# Side-chain replacements in a minibinder against ribosome-binding factor A

The starting design was a helical minibinder of 93 residues, directed against ribosome-binding factor A of Streptococcus pneumoniae.

Target sequence: MANHFRTDRVGMEIKREVNEILQKKVRDPRVQGVTITDVQMLGDLSVAKVYYTILSNLASDNQKAQIGLEKATGTIKRELGRNLKLYKIPDLTFVKDESIEYGNKIDEMLRNLDKN

Starting sequence: RSEAELDAYAQGLLDLLGEAIADLTPLEYLALRRVARLVPPAAVERVRAARDGDDDDARHRRRLARRLLGRMVSRIRRTRRFRREVRRLRAAQ

Predicted structure:
């Protein structure tokens, strides 16, 4: 119970800070347009699964974003340590948030309801 | 398909949507029940899979499912078919 609330709060703080760090401290063009949508803390807070989205559906743009985020991990972790005063800065794993694509496919599947 | 099969299908979708349809007026609920018979099974299965996923992070899975269910309801309410059914039911009053 108590651990569950603490992990949610840390996740929300990391989400907010990583979005700001990406806007202000990371200049890699591959991460421009990346938005962090959710952060899941794992285990004993040693790892953060960081969900992100981009506007493009092109596979090459997805690959560039992933590579750019991975290359920026050191900078992001350093800024997190400075800004959040965490006992231990988690390792970051970046994962594309597929929920937006799921929603878009549902919208497409329901187009038959518009044709009448 | 028989009328009974279509009714069961529609009811199954309404049950899946759950909280996402709690704010519908009674007339909108009836319209949705009629339109639900026309929702492609692939769309229903995609939403069901999102809800019933076996991801270890139950909080994230629940959040994503809620988002998808709400998006599906919002999309259906904006269709021409749904709005036509609401008007038809309203005129029958």
């Amino acid at each position: 119970m108590a651990n569950h609330f603490r992990t949610d709060r840390v996740g929300m703080e990391i989400k907010r800070e990583v979005n700001e760090i990406l806007q202000k401290k990371v200049r890699d063009p591959r991460v421009q347009g990346v938005t962090i949508t959710d952060v899941q803390m794992l285990g004993d807070l040693s790892v953060a699964k960081v969900y992100y989205t981009i506007l493009s559906n092109l596979a090459s743009d997805n690959q560039k974003a992933q590579i750019g985020l991975e290359k920026a991990t050191g900078t992001i972790k350093r800024e997190l340590g400075r800004n959040l005063k965490l006992y231990k800065i988690p390792d970051l794993t970046f994962v594309k948030d597929e929920s937006i694509e799921y929603g878009n496919k549902i919208d497409e599947m329901l187009r038959n309801l518009d044709k009448n | 398909r028989s009328e009974a099969e279509l009714d069961a299908y529609a009811q199954g979708l309404l049950d899946l949507l759950g909280e996402a349809i709690a704010d519908l007026t009674p007339l909108e609920y009836l319209a949705l029940r009629r339109v639900a018979r026309l929702v492609p099974p692939a769309a229903v299965e995609r939403v069901r899979a999102a809800r019933d996923g076996d991801d270890d992070d139950a909080r994230h899975r629940r959040r994503l499912a809620r988002r998808l269910l709400g998006r599906m309801v919002s999309r259906i309410r904006r269709t021409r078919r749904f709005r036509r059914e609401v008007r038809r039911l309203r005129a029958a009053q």

All structures and binding outcomes described here were predicted computationally, and none was measured.

The binder's fourth helix ran from the target's sheet, near D38 and Y51, along the target helix spanning S99 to D114, offering arginines to several aspartates. Binder helices 2 and 3 and their connecting loop covered the hydrophobic target residues I106, M109, L110 and L113, while helix 5 met the target's C-terminus.

Each variant was built on and compared with the template, the best design up to that point. Residues below belong to the binder unless assigned to the target.

## 1. V35A + R59F + R81E

Under V35A + R59F + R81E, predicted affinity fell. No reliable pose emerged, so only the former contacts could be read. V35 and R81 had rested on target L113, and R59 had paired with target D8. Reduced hydrophobic cover and lost charge pairing were both plausible causes.

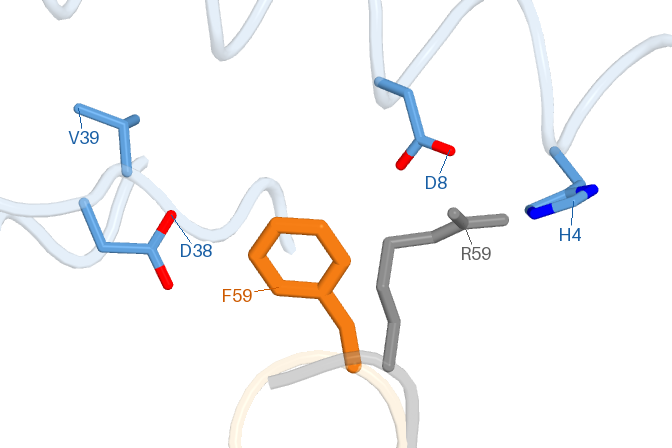
R59F near target H4, D8, D38 and V39, with the variant overlaid on the earlier pose (old side chain gray, new orange, target residues blue). Only one of the repeated predictions is pictured each time, with dashes for its possible hydrogen bonds; a bond that most other predictions lack is treated as absent in the text.

## 2. R75D + I76F + R81L

R75D + I76F + R81L signalled a large loss of predicted affinity, and the binder could not be placed with certainty. R75, on helix 4, had formed a salt bridge with target D114 and lain against target D107. An aspartate there would probably repel both.

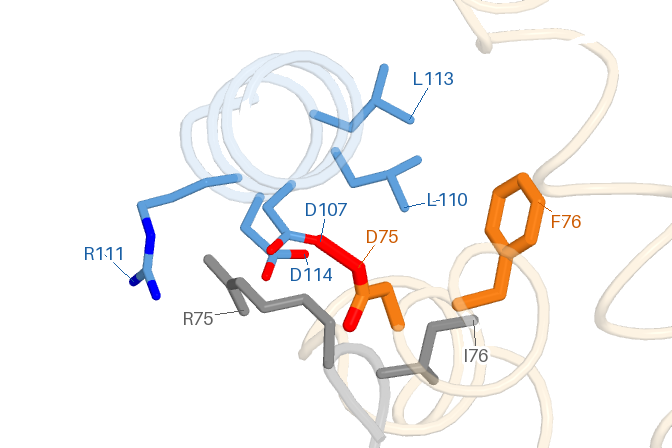
R75D and I76F with target D107, L110, L113 and D114.

## 3. R63F + R71T + I76W

Modelled binding after R63F + R71T + I76W was reduced, with no dependable pose. R63 and R71 had formed salt bridges with target D38 and D107, respectively, which neutral side chains cannot do. Tryptophan also added bulk where I76 had only grazed the target.

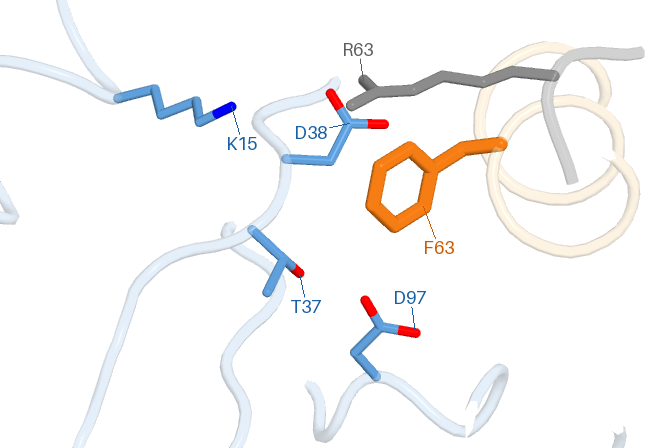
R63F with target K15, T37, D38 and D97.

## 4. L64R + R67Y + R80A

Under L64R + R67Y + R80A, predicted affinity rose sharply. R64 lay against target S99, as leucine had. Y67 exchanged arginine's bonds to target D97 and S99 for packing on target S99 and I100, and A80 gave up a hydrogen bond to the target's D114 backbone. R71 gained one to the target's I100 backbone.

An aromatic ring may have suited the exposed isoleucine, with R64 keeping positive charge nearby, but no replacement was isolated. This variant became the template.

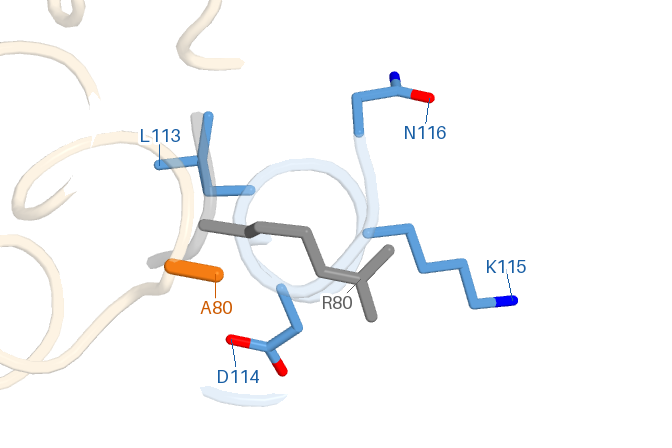
R80A with target L113, D114, K115 and N116.

## 5. P40F + V47Y + H60Y

The prediction for P40F + V47Y + H60Y pointed to much weaker binding, without a settled pose. P40 had touched target N112, V47 had met target I106, and H60 had hydrogen-bonded to target D38. Larger aromatic rings may have crowded these sites.

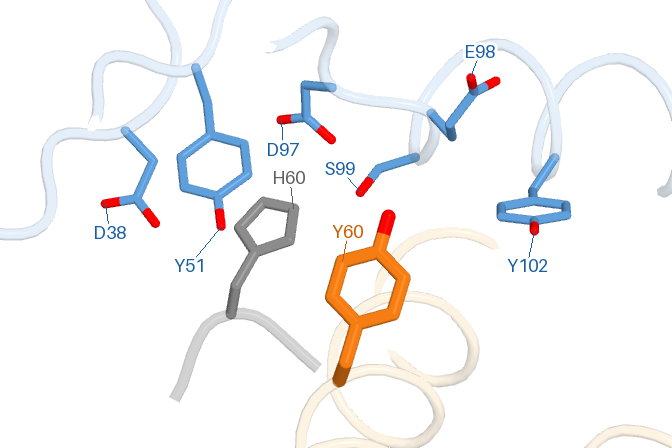
H60Y near target D38, Y51 and D97, overlaid on the earlier pose.

## 6. R64H + R71H + R84K

Predicted binding after R64H + R71H + R84K was essentially unchanged, and the template was kept. H64 hydrogen-bonded to target S99, and H71 replaced the salt bridge to target D107 with a hydrogen bond. K84 largely let go of target N116. Histidine apparently preserved enough polar contact on helix 4.

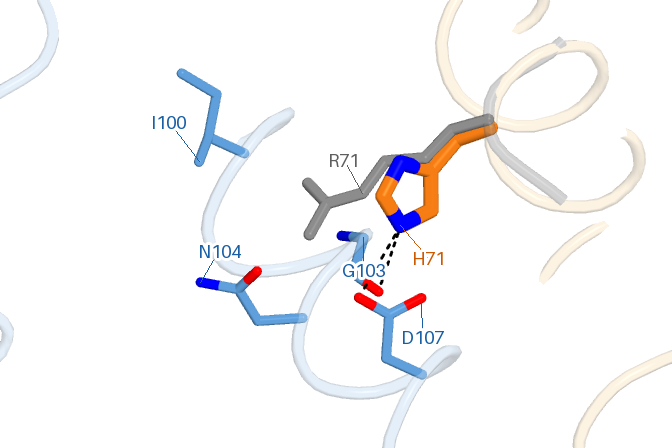
R71H with target I100, G103, N104 and D107.

## 7. A42F + R46V + R71E

Under A42F + R46V + R71E, computed affinity dropped steeply and the docking became uncertain. Glutamate put negative charge where R71 had paired with target D107. On helix 3, phenylalanine added bulk beside target M109, while valine shortened a side chain that had reached target I106 and M109.

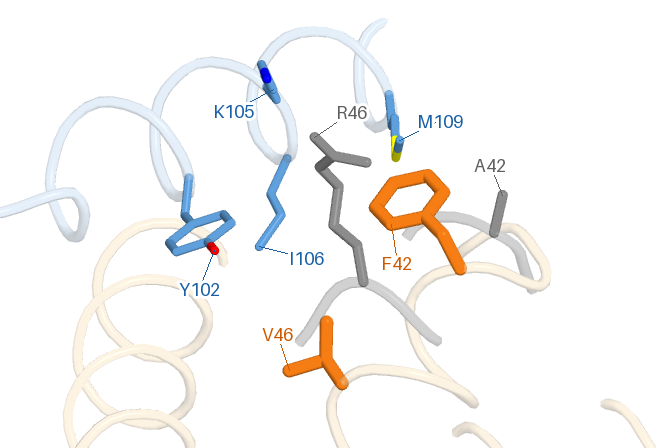
R46V and A42F near target Y102, K105, I106 and M109, overlaid on the earlier pose.

## 8. R46K + R59K + R71K

R46K + R59K + R71K registered as roughly neutral for predicted affinity and was not adopted. K46 still covered target I106 and M109, K59 paired with target D8 instead of D38, and K71 retained the bridge to target D107. Conserved charge and a long aliphatic stem seemed sufficient here.

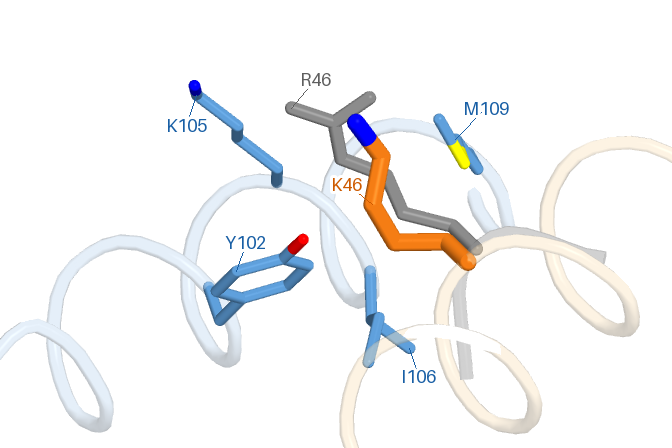
R46K with target Y102, K105, I106 and M109.

## 9. A50L + R59L + R75N

Modelled binding after A50L + R59L + R75N was weaker. L50 met target Y102, as alanine had. L59 remained against target Q40 but lost the salt bridge to target D38. N75 hydrogen-bonded to target D107 but no longer reached target L110 or D114. The lost charge pairs offered a likely explanation.

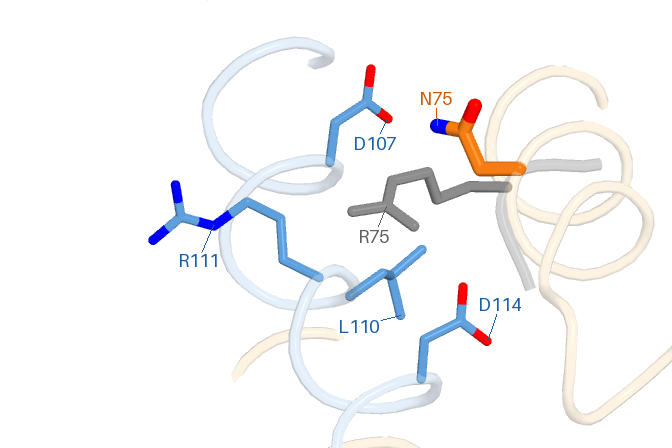
R75N with target D107, L110, R111 and D114.

## 10. L38N + R63L + L68E

Under L38N + R63L + L68E, predicted affinity declined greatly, and no trustworthy complex was obtained. L38 and L68 had packed against target L113 and Y102, respectively, surfaces that polar groups would be expected to suit poorly. Leucine at 63 could not reproduce the template's salt bridge to target D97.

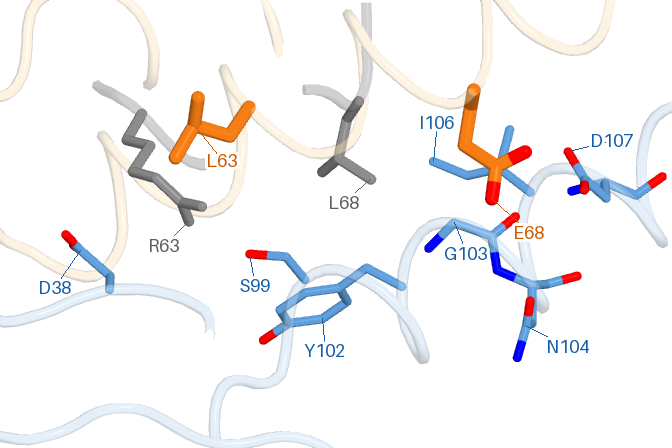
R63L and L68E near target D38, S99 and Y102, overlaid on the earlier pose.

## 11. R75Y + I76Y + R81K

R75Y + I76Y + R81K indicated a major loss of predicted affinity, leaving the pose unresolved. Tyrosine removed the charge that R75 had offered target D114, and adjacent rings may have crowded target L110 and L113. Lysine conserved the charge at 81, though not arginine's shape.

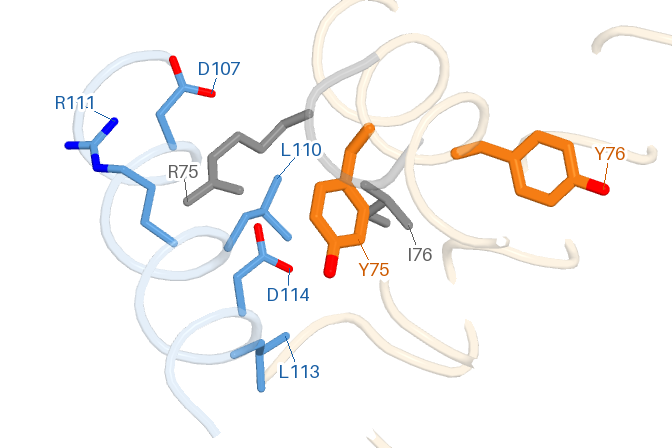
R75Y and I76Y with target D107, L110, L113 and D114.

## 12. P40L + I76L + R81Y

Computed binding after P40L + I76L + R81Y was far weaker, with no clear placement. Losing proline may have loosened the loop beside target N112. R81 had lain against target L113 and N116, and tyrosine may have fitted poorly there, although the backbone hydrogen bond to target L113 needed no particular side chain.

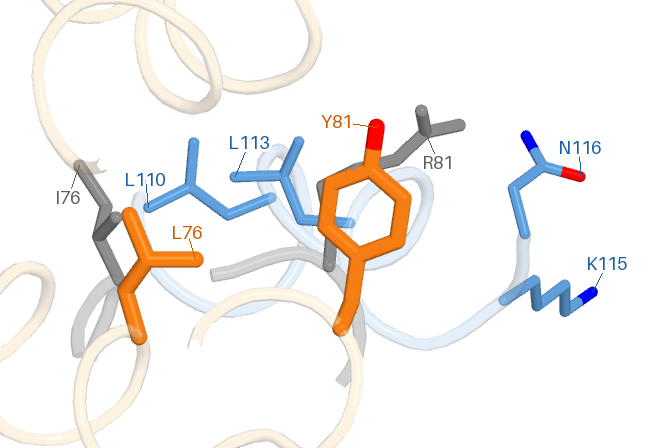
R81Y and I76L near target L110, L113 and N116, overlaid on the earlier pose.

## 13. A36L + R46Y + R77M

Under A36L + R46Y + R77M, predicted affinity increased. Y46 packed on target Y102, whereas arginine had covered target I106 and M109 while close to the like charge of target K105. Aromatic packing and relief of repulsion may have helped. Positions 36 and 77 had no steady target contact before or after, but indirect effects could not be excluded.

Elsewhere, D56 and R59 gained contact with target L42 and H4, while L38 and P40 lost theirs with target N112. This variant became the template.

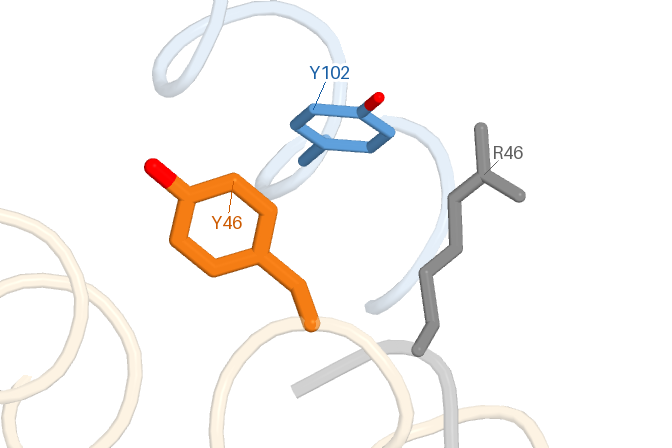
R46Y with target Y102, the old binder overlaid on the new pose.

## 14. V39A + A42I + D57E

The model marked V39A + A42I + D57E as a large affinity loss and found no convincing pose. Alanine offered less to target L110 than V39 had, and branched isoleucine may have crowded target M109. Glutamate kept the charge with which D57 had engaged target K49, but changed its reach.

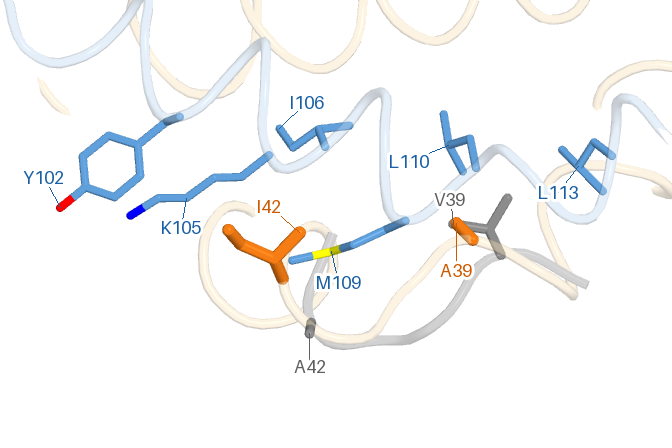
A42I and V39A near target M109, L110 and L113, overlaid on the earlier pose.

## 15. A42R + H60L + A80M

Predicted binding after A42R + H60L + A80M was greatly reduced. R42 only brushed target M109, on which alanine had packed, and M80 found no lasting partner. L60 touched target Y51 and D97 but lost histidine's hydrogen bonds to target D38 and Q40. With the bridge from R59 to target D8 also gone, this end of helix 4 appeared less well anchored.

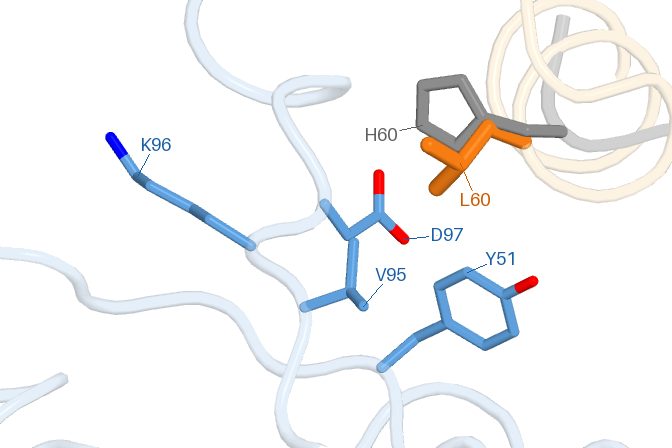
H60L with target Y51 and D97, the old binder overlaid on the new pose.

## 16. V35I + R71K + T79M

Under V35I + R71K + T79M, modelled affinity decreased. I35 lost valine's contact with target L113, and M79 shifted from that residue to target L110 and D114. K71 held none of arginine's contacts with target G103, N104 and D107. Since lysine had kept the salt bridge in variant 8, its suitability apparently depended on the surrounding sequence.

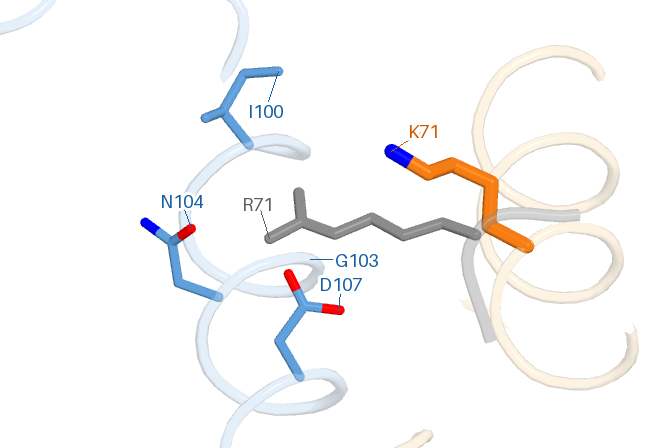
R71K with target I100, G103, N104 and D107.

## 17. P40S + H60F + R71L

P40S + H60F + R71L was flagged as a severe loss of predicted affinity, and its position on the target was uncertain. Phenylalanine could not supply the side-chain hydrogen bond of H60 to target D38, nor leucine the bonds of R71 to target N104 and D107. Serine may also have made the loop more flexible.

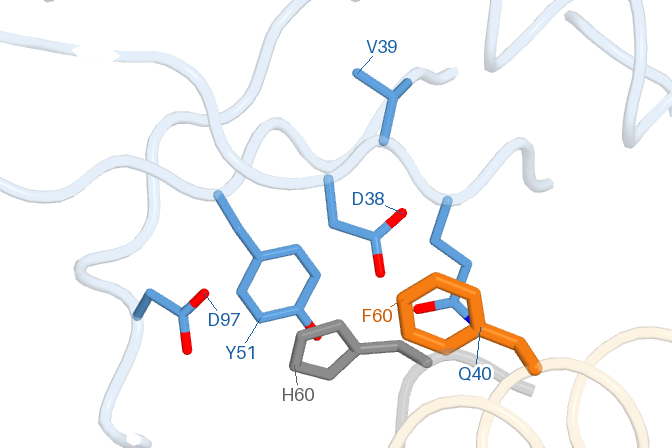
H60F with target D38, Q40, Y51 and D97.

## 18. D56A + R59Y + R75M

Computed binding after D56A + R59Y + R75M was much weaker. A56 lost contact with target L42. Y59 left target H4 and D8 and hydrogen-bonded to target D38, while H60 lost its own bond to that residue. M75 packed on target L110 instead of pairing with target D114. The new contacts apparently did not compensate for the salt bridges.

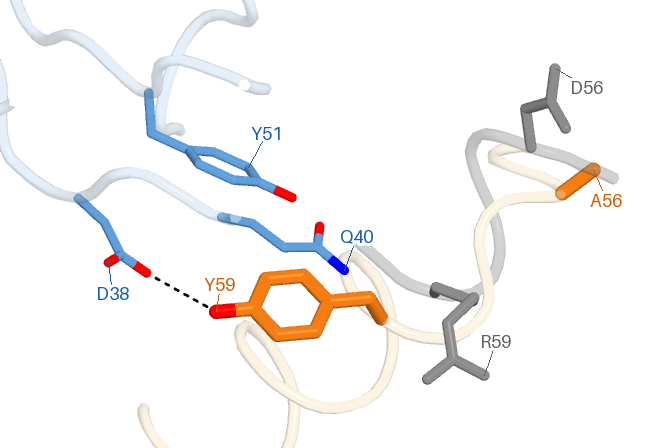
R59Y and D56A with target D38, Q40 and Y51, the old binder overlaid on the new pose.

## 19. Y46E + A58E + H60R

Under Y46E + A58E + H60R, predicted affinity fell sharply. E46 left target Y102 and paired with target K105, while E58, like alanine, made no persistent contact. R60 bridged to target D38 and D97 but lost target Q40, and D57 parted from target K49. Despite the new charge pairs, the longer arginine may have disturbed the fit against the sheet.

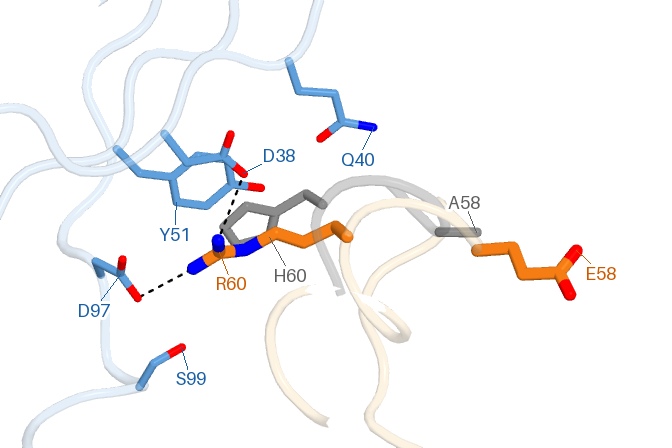
H60R and A58E with target D38, Q40, Y51 and D97.

## The final design and the target's preferences

Variant 13 was the best design overall, carrying A36L + R46Y + L64R + R67Y + R77M + R80A. Its interface was modelled with confidence, and its predicted binding was far stronger than that of the starting design.

Final sequence: RSEAELDAYAQGLLDLLGEAIADLTPLEYLALRRVLRLVPPAAVEYVRAARDGDDDDARHRRRRARYLLGRMVSRIMRTARFRREVRRLRAAQ

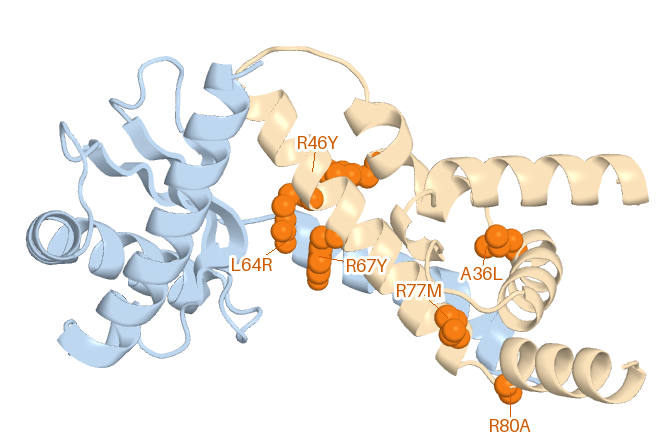
The final complex, with the target pale blue, the binder pale orange and side chains differing from the start as orange spheres.

Because replacements were always made together, the preferences at individual positions remained inferences. Along helix 4, the predictions favored long, positive side chains facing the target's aspartates: R59 and R63 toward target D8 and D38, R64 toward target D97, R71 toward target D107 and R75 toward target D114. Histidine at 64 and 71 and lysine at 59 were tolerated, whereas lysine at 71 gave mixed results. Histidine was preferred at 60, where it fitted among target D38, Q40 and Y51; every variant that replaced it fared far worse.

On the target's C-terminal helix, the predictions favored hydrophobic cover: Y67 on target I100, Y46 and L68 on target Y102, M72 on target I106, a small A42 on target M109, and V35, L38 and V39 over target L110 and L113. They disfavored acidic or hydrophobic side chains at 71 and 75, added bulk at 42, polar groups at 38 and 68, and every replacement tried at P40, I76 and R81.